# Designing a minibinder against a bacterial bAvd-like domain protein

The starting design is a helical minibinder of 92 residues that sets helices 1, 4 and 5 against its target, a bacterial bAvd-like domain-containing protein.

Target sequence: MEDLKILQKTHDMILYGNICLKQFPRYEKHVMAANIRESMYRMLSLIIQANKKYYKKTTLQDIDVELDILRTFIRLAVDKELKYLSVSKYENWSKMLNEIGRMLGGWIKSAKK

Starting design: MTARELLYAYALAALRYLERYGGDDPEERRLIAEVRAEAERYRRSPEAREARRRGRRSVREKGREFRKGDGESRSGAVALLRIYLRYVRAAR

Structure prediction before any mutation:
Amino acid sequence: MEDLKILQKTHDMILYGNICLKQFPRYEKHVMAANIRESMYRMLSLIIQANKKYYKKTTLQDIDVELDILRTFIRLAVDKELKYLSVSKYENWSKMLNEIGRMLGGWIKSAKK
Amino acid sequence: MTARELLYAYALAALRYLERYGGDDPEERRLIAEVRAEAERYRRSPEAREARRRGRRSVREKGREFRKGDGESRSGAVALLRIYLRYVRAAR
């Protein structure tokens, strides 16, 4: 099922994200890294909820909001002033998020109900 | 530049965008009010005063850089405001 694919891709993204978060400086473990992890898991929770709901458009839009939040966090992490995330890891993480975003866009279109 | 300083700069840019291009959404207005309150608390803090002594111009320049990237859209600006609140709450 298509909704199973977005769930699997989000699971893979979270595993990758957690690897990236290990590289964050110790003082950010409970601040920025924790926020990013929480955002990833909130996104997963919303995907699971959307898969269970009959009327799901609001929940899908909440996933889209969380995706934008996560994109913005990792862009902050790669910023030259911080360098918590390497450019190559940022690019890989962004690629995974963009793939999920394309799947989400299709889901939103199909979920007029 | 610290993560707090960088996020503050981005939050200010996002607030300016939404003041100009924002709508009537009550949740968005509440988010804006919350971010303004937190940004003012940071602005008055000793940390922010010390940061301004070191690099006043970098805050405005980073705000402009963000607008060129993700800050040129309503959704991007809203996401940044949510991130700012999440960050400052976690940093307490």

Binder helix 1 lies over target L76 and the loop bearing target D79 and L82. Helix 4 reaches the same loop and target T72, while helix 5 runs from target D68 and I69 across to E28, V31 and M32. All structures and binding outcomes here are computed, and none has been measured.

## Trial 1: K62T

K62T, in binder helix 4, gives a large predicted loss. The lysine forms a salt bridge with target D79 and rests against target E81, whereas the threonine variant cannot be placed reliably on the target. A short, neutral side chain probably lacks the reach and charge to engage this acidic loop.

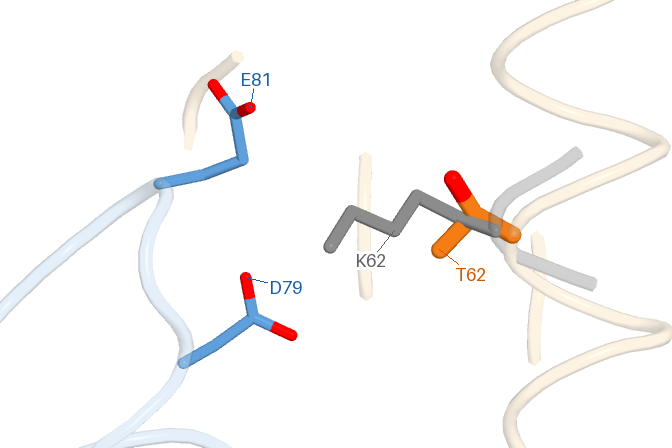
K62T beside target D79 and E81, with the old side chain in gray, the new one in orange and target residues in blue. These views use one predicted model apiece and draw its polar contacts as dashes; some don't hold up in repeat predictions, and the text doesn't count them.

## Trial 2: G69Y

With G69Y, in a binder loop, the design ranks about the same. Glycine only grazes target R75, and tyrosine lies against it. Aromatic rings often pair well with arginine, but this added contact brings no clear benefit and the substitution is not kept.

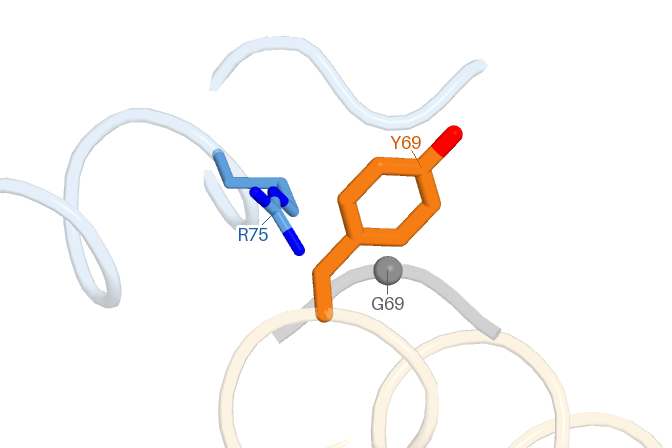
G69Y next to target R75.

## Trial 3: A3K and R82Y

Combining A3K in helix 1 with R82Y in helix 5 makes the modelled interaction much weaker. Binder A3 originally touches target L82, and binder R82 lies along target V65 and I69. The variant has no dependable binding mode. Either a long, charged lysine or a rigid ring could fit these nonpolar spots poorly, and their effects cannot be separated.

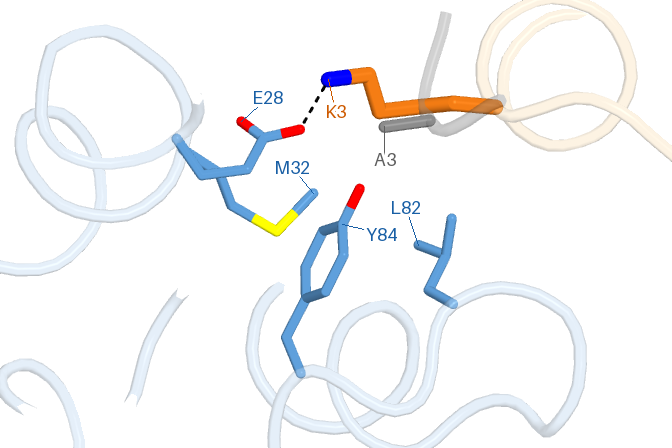
A3K with target E28, M32, L82 and Y84.

## Trial 4: Y87K

Y87K, in helix 5, yields a far poorer predicted binder. Tyrosine hydrogen bonds to target E28 while covering target V31 and M32. Lysine could in principle pair with the glutamate, yet the binder's placement becomes uncertain, suggesting that the ring's broad nonpolar surface matters here.

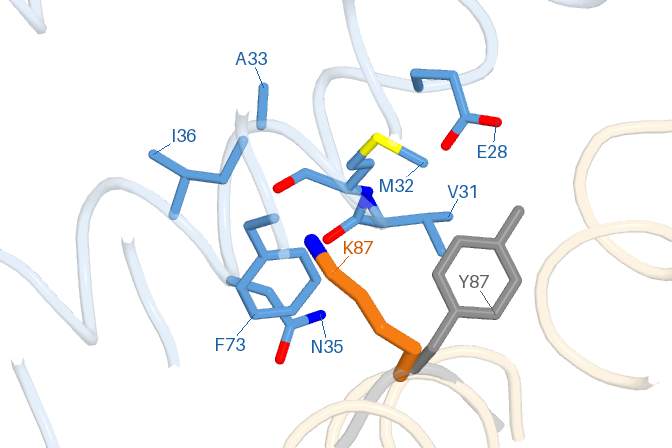
Y87K laid onto the earlier design's pose, near target E28, V31, M32 and F73.

## Trial 5: L6F and L7K

The helix 1 pair L6F and L7K ranks far worse. Both leucines contact target L76, and binder L6 also meets target D79 and L82. No convincing complex emerges once they are replaced. Extra bulk, a charge in a hydrophobic patch, or both could be responsible.

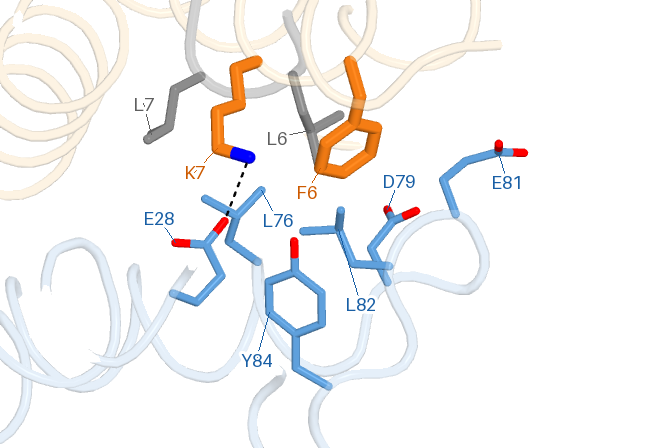
L6F and L7K among target residues including L76, D79 and L82.

## Trial 6: A90E

A90E, near the end of helix 5, underperforms by a wide margin in silico. The alanine's methyl group sits against target V31, and the glutamate variant finds no well-defined position. A larger, charged side chain is probably hard to accommodate against the valine.

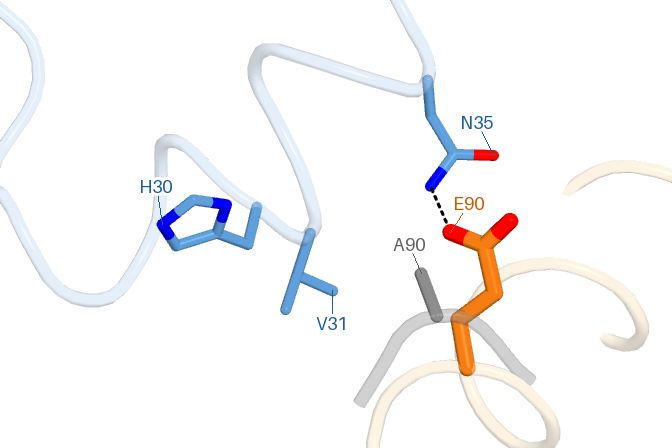
A90E beside target H30, V31 and N35.

## Trial 7: M1I and A79G

M1I at the binder's N terminus and A79G in helix 5 together leave the ranking essentially unchanged. Isoleucine still touches target E81 but lacks methionine's backbone hydrogen bond to it. Glycine gives up alanine's contacts with target D68 and I69. These contacts seem to be of modest importance, and neither substitution is carried forward.

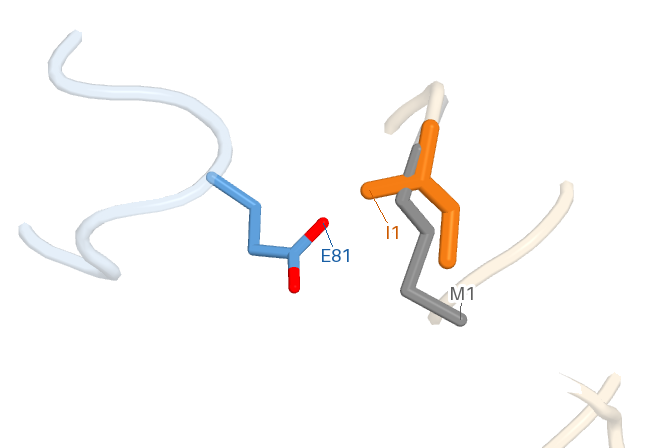
M1I next to target E81.

## Trial 8: A3W and A90Y

A large predicted loss follows from A3W in helix 1 with A90Y in helix 5. The alanines fit against target L82 and V31, respectively, and with aromatic rings in their place the binder cannot be positioned with confidence. Crowding is plausible at either site.

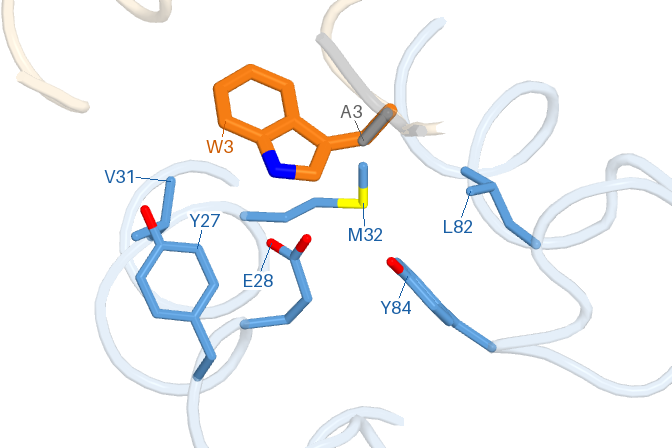
A3W among target residues including E28, M32, L82 and Y84.

## Trial 9: F66T

The modelled interaction gets much weaker with F66T, in helix 4. Phenylalanine rests on target T72, while the variant gives no trustworthy arrangement. Threonine offers less packing surface and is less favorable in a helix, so the cost may fall on the interface or on the binder's own fold.

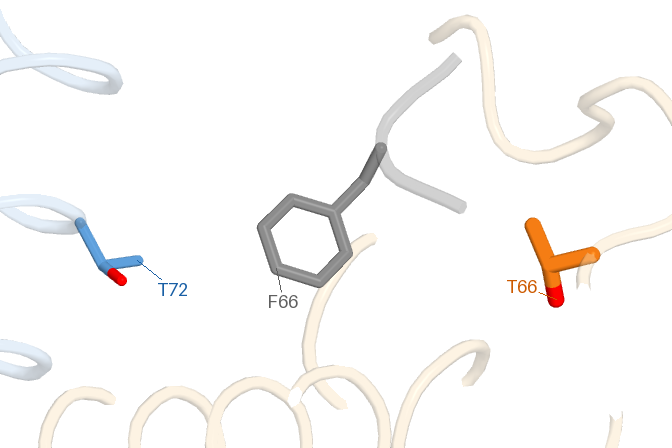
F66T laid onto the earlier design's pose, beside target T72.

## Trial 10: L6F

On its own, L6F ranks worse. Leucine nestles among target L76, D79 and L82, and phenylalanine leaves the binding mode unresolved, perhaps because a flat ring fits that space poorly. The loss is smaller than in trial 5, which suggests that L7K adds a penalty there.

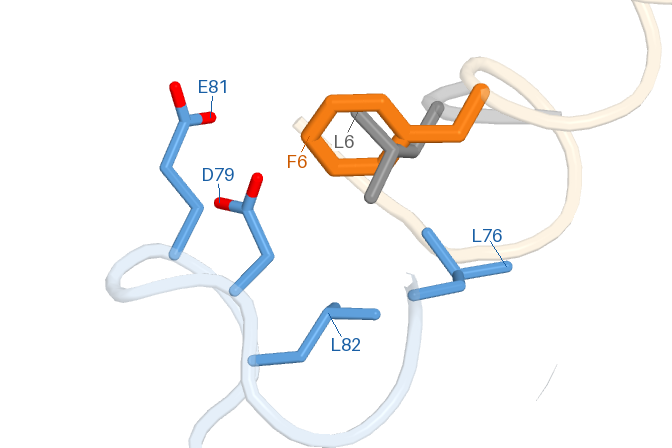
L6F with target L76, D79, E81 and L82.

## Trial 11: A3W and L80D

Pairing A3W with L80D, in helix 5, produces a far poorer predicted binder. Beforehand, binder A3 contacts target L82 and binder L80 only brushes target T72. Afterwards there is no reliable placement. Tryptophan may crowd the interface, or aspartate may disturb the binder's own packing, but neither is tested alone.

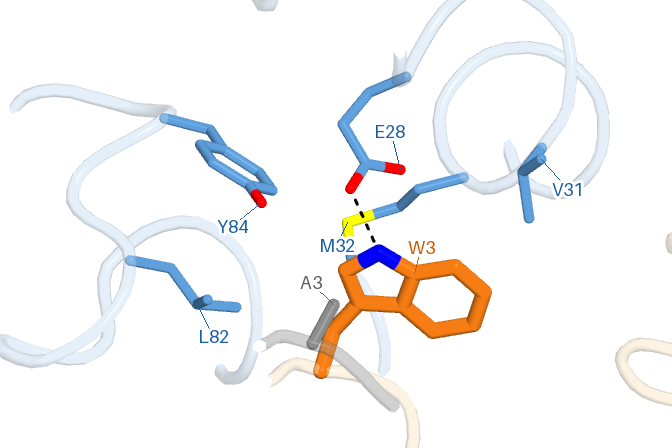
A3W near target E28, V31, M32, L82 and Y84.

## Trial 12: R82L

R82L, in helix 5, brings a predicted gain. Arginine lies along target V65 and I69 without forming a salt bridge to the target, and leucine keeps only the I69 contact. A nonpolar side chain probably suits this hydrophobic surface better than a long, charged one. This variant replaces the starting design as the best design so far.

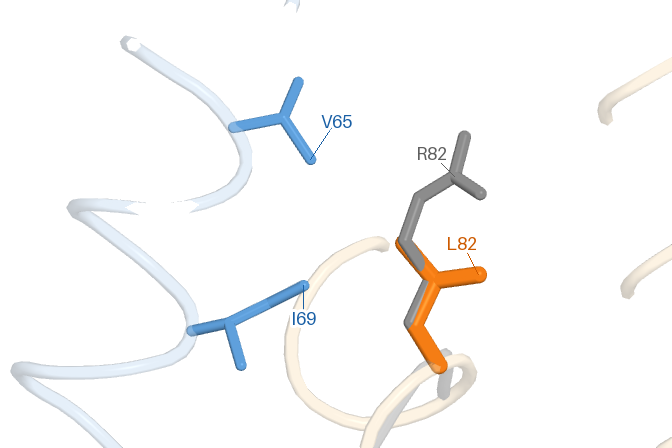
R82L beside target V65 and I69.

## Trial 13: A3T

Added to the R82L design, A3T underperforms in silico. Alanine's contact with target L82 gives way to hydrogen bonds from threonine to target E28 and Y84. The new bonds may not repay the lost packing and the cost of stripping water from polar groups. Alanine stays.

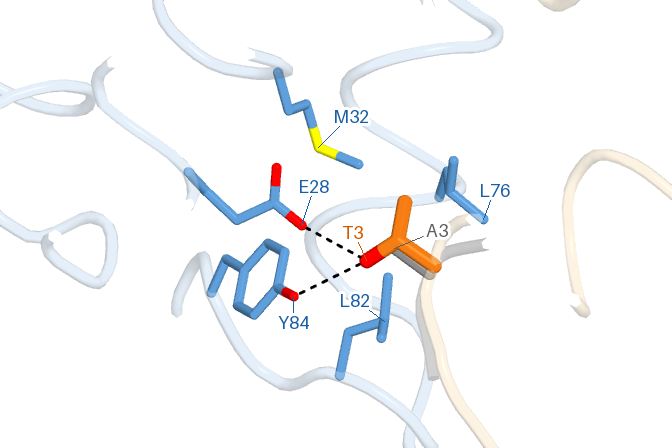
A3T with target E28, M32, L76, L82 and Y84.

## Trial 14: K62N and A91S

With K62N in helix 4 and A91S in helix 5, the modelled interaction gets weaker. Asparagine loses the salt bridge to target D79 and only skims target E81, and binder L6 also loses touch with target D79. Serine sits more closely against target V31 than alanine does. The missing salt bridge is the likelier cause given trial 1, although this pair does not isolate it.

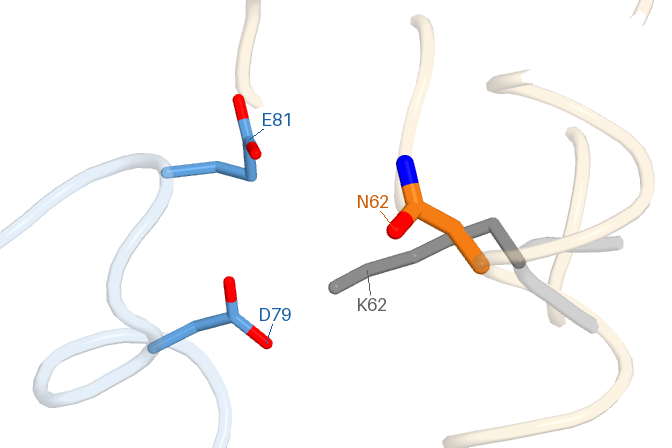
K62N beside target D79 and E81.

## Trial 15: L7I and I83Y

L7I in helix 1 and I83Y in helix 5 together outperform the R82L design in silico. Binder I83 contacts target I69, T72 and F73. Tyrosine instead hydrogen bonds to target E28 and spreads over target V31, M32, F73 and L76. Binder position 7 leaves target L76 and makes only glancing contact with target E28 and Y84.

The whole binder shifts. Its A79 gains target F73, and its R86 meets target V31 and hydrogen bonds to the backbone of target H30. Binder A3, L6 and L82 part from target L82, L76 and I69, respectively. Neither substitution can take sole credit, and both enter the best design so far.

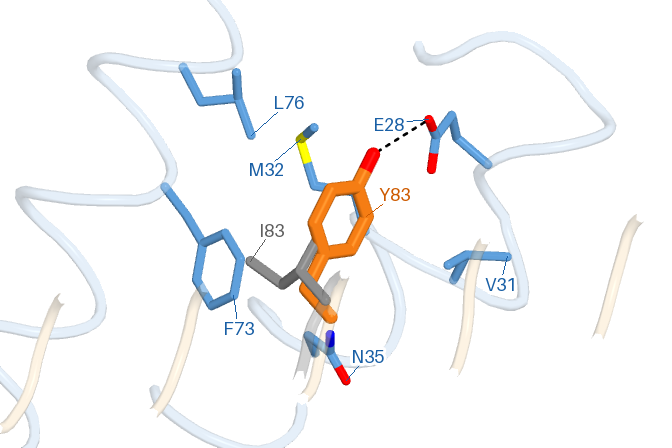
I83Y with the old binder laid onto the new pose, near target E28, V31, M32, F73 and L76.

## Trial 16: K62D and Y83F

K62D combined with Y83F ranks far worse. Aspartate loses the salt bridge to target D79 and has no lasting target contact. Phenylalanine, lacking the hydroxyl that bonds to target E28, settles on target T72, F73 and L76.

As the binder moves, its A3 and L6 regain target L82 and L76, and its E65 pairs with target R75. Binder F66 and A79 lose target R75 and F73. Repulsion between aspartate and the acidic loop would fit the other results at position 62, but Y83F may contribute too.

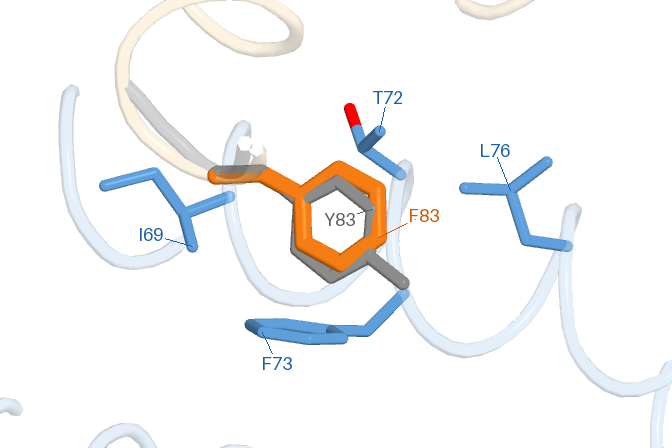
Y83F with the old binder laid onto the new pose, beside target I69, T72, F73 and L76.

## Trial 17: I7L

I7L restores the original leucine while keeping binder Y83, and the result is a large predicted loss. Isoleucine lightly touches target E28 and Y84, and leucine is just as marginal against target L76, so these direct contacts do not explain the drop.

The pose shifts again. Binder A3 and L6 recover target L82 and L76, binder F66 and A79 lose target R75 and F73, and binder E65 approaches the like-charged target D79. Isoleucine, which is retained, may favor an orientation that accommodates the tyrosine.

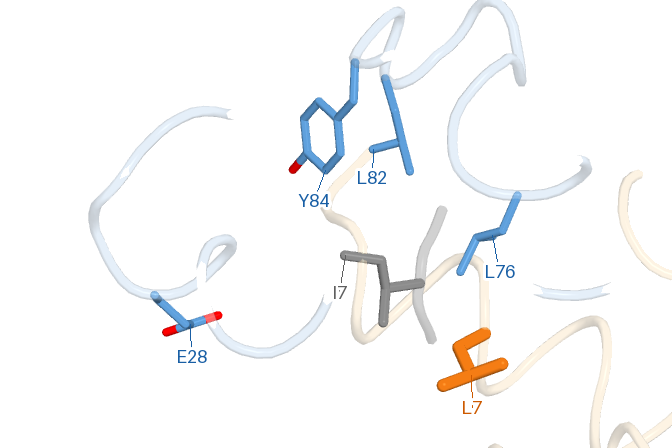
I7L with target E28, L76, L82 and Y84.

## Trial 18: Y83T

Y83T makes a better predicted binder and is kept. Threonine gives up tyrosine's hydrogen bond to target E28 and most of its reach, touching only target T72 and F73. The binder shifts, losing contacts from its F66 to target R75 and from its A79 to target I69.

In return, binder M1 regains its backbone hydrogen bond to target E81, and binder A3 and L6 return to target L82 and L76. The smaller residue may let helices 1 and 5 seat together. Those A3 and L6 contacts also return in trials 16 and 17, however, so they alone cannot explain the gain.

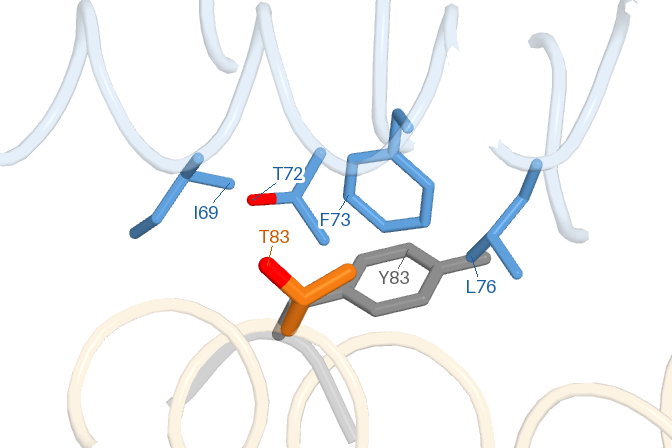
Y83T with the old binder laid onto the new pose, near target I69, T72, F73 and L76.

## The resulting design

The best design overall carries L7I, R82L and I83T. It ranks far better than the starting design, and its interface is predicted with confidence.

Final sequence: MTARELIYAYALAALRYLERYGGDDPEERRLIAEVRAEAERYRRSPEAREARRRGRRSVREKGREFRKGDGESRSGAVALLLTYLRYVRAAR

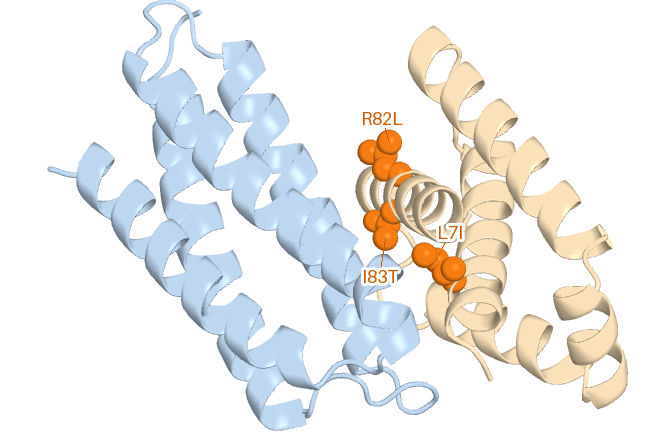
The whole final complex, with the target in pale blue, the binder in pale orange and side chains that differ from the start as orange spheres.

## What this target wants from a binder

The predictions favor a largely nonpolar interface supported by well-placed charges. The clearest anchors are binder K62, a long, positive side chain facing target D79, and binder Y87, whose ring covers target V31, M32 and F73 while it hydrogen bonds to target E28. Binder F66 is also worth keeping, although it is not among the final design's main contacts. Binder Y10, D70 and R86 make polar links to target D79, R75 and E66, respectively, but their importance is untested.

Aliphatic side chains are favored at binder L6 and I7, over target L76, and at binder L82, over target I69. Alanine is the best-ranked choice tried at binder positions 3 and 90. At binder position 83, compact threonine outranks tyrosine when I7 is present, and because changes at 7 and 83 can move the whole binder, they are best judged together.

The predictions argue against removing or reversing the charge at binder position 62, putting phenylalanine at 6, or dropping the rings at 66 and 87. They also disfavor glutamate at 90 and, mostly on the evidence of paired substitutions, lysine at 7 and larger residues at 3. An extra contact or hydrogen bond does not by itself ensure a predicted gain.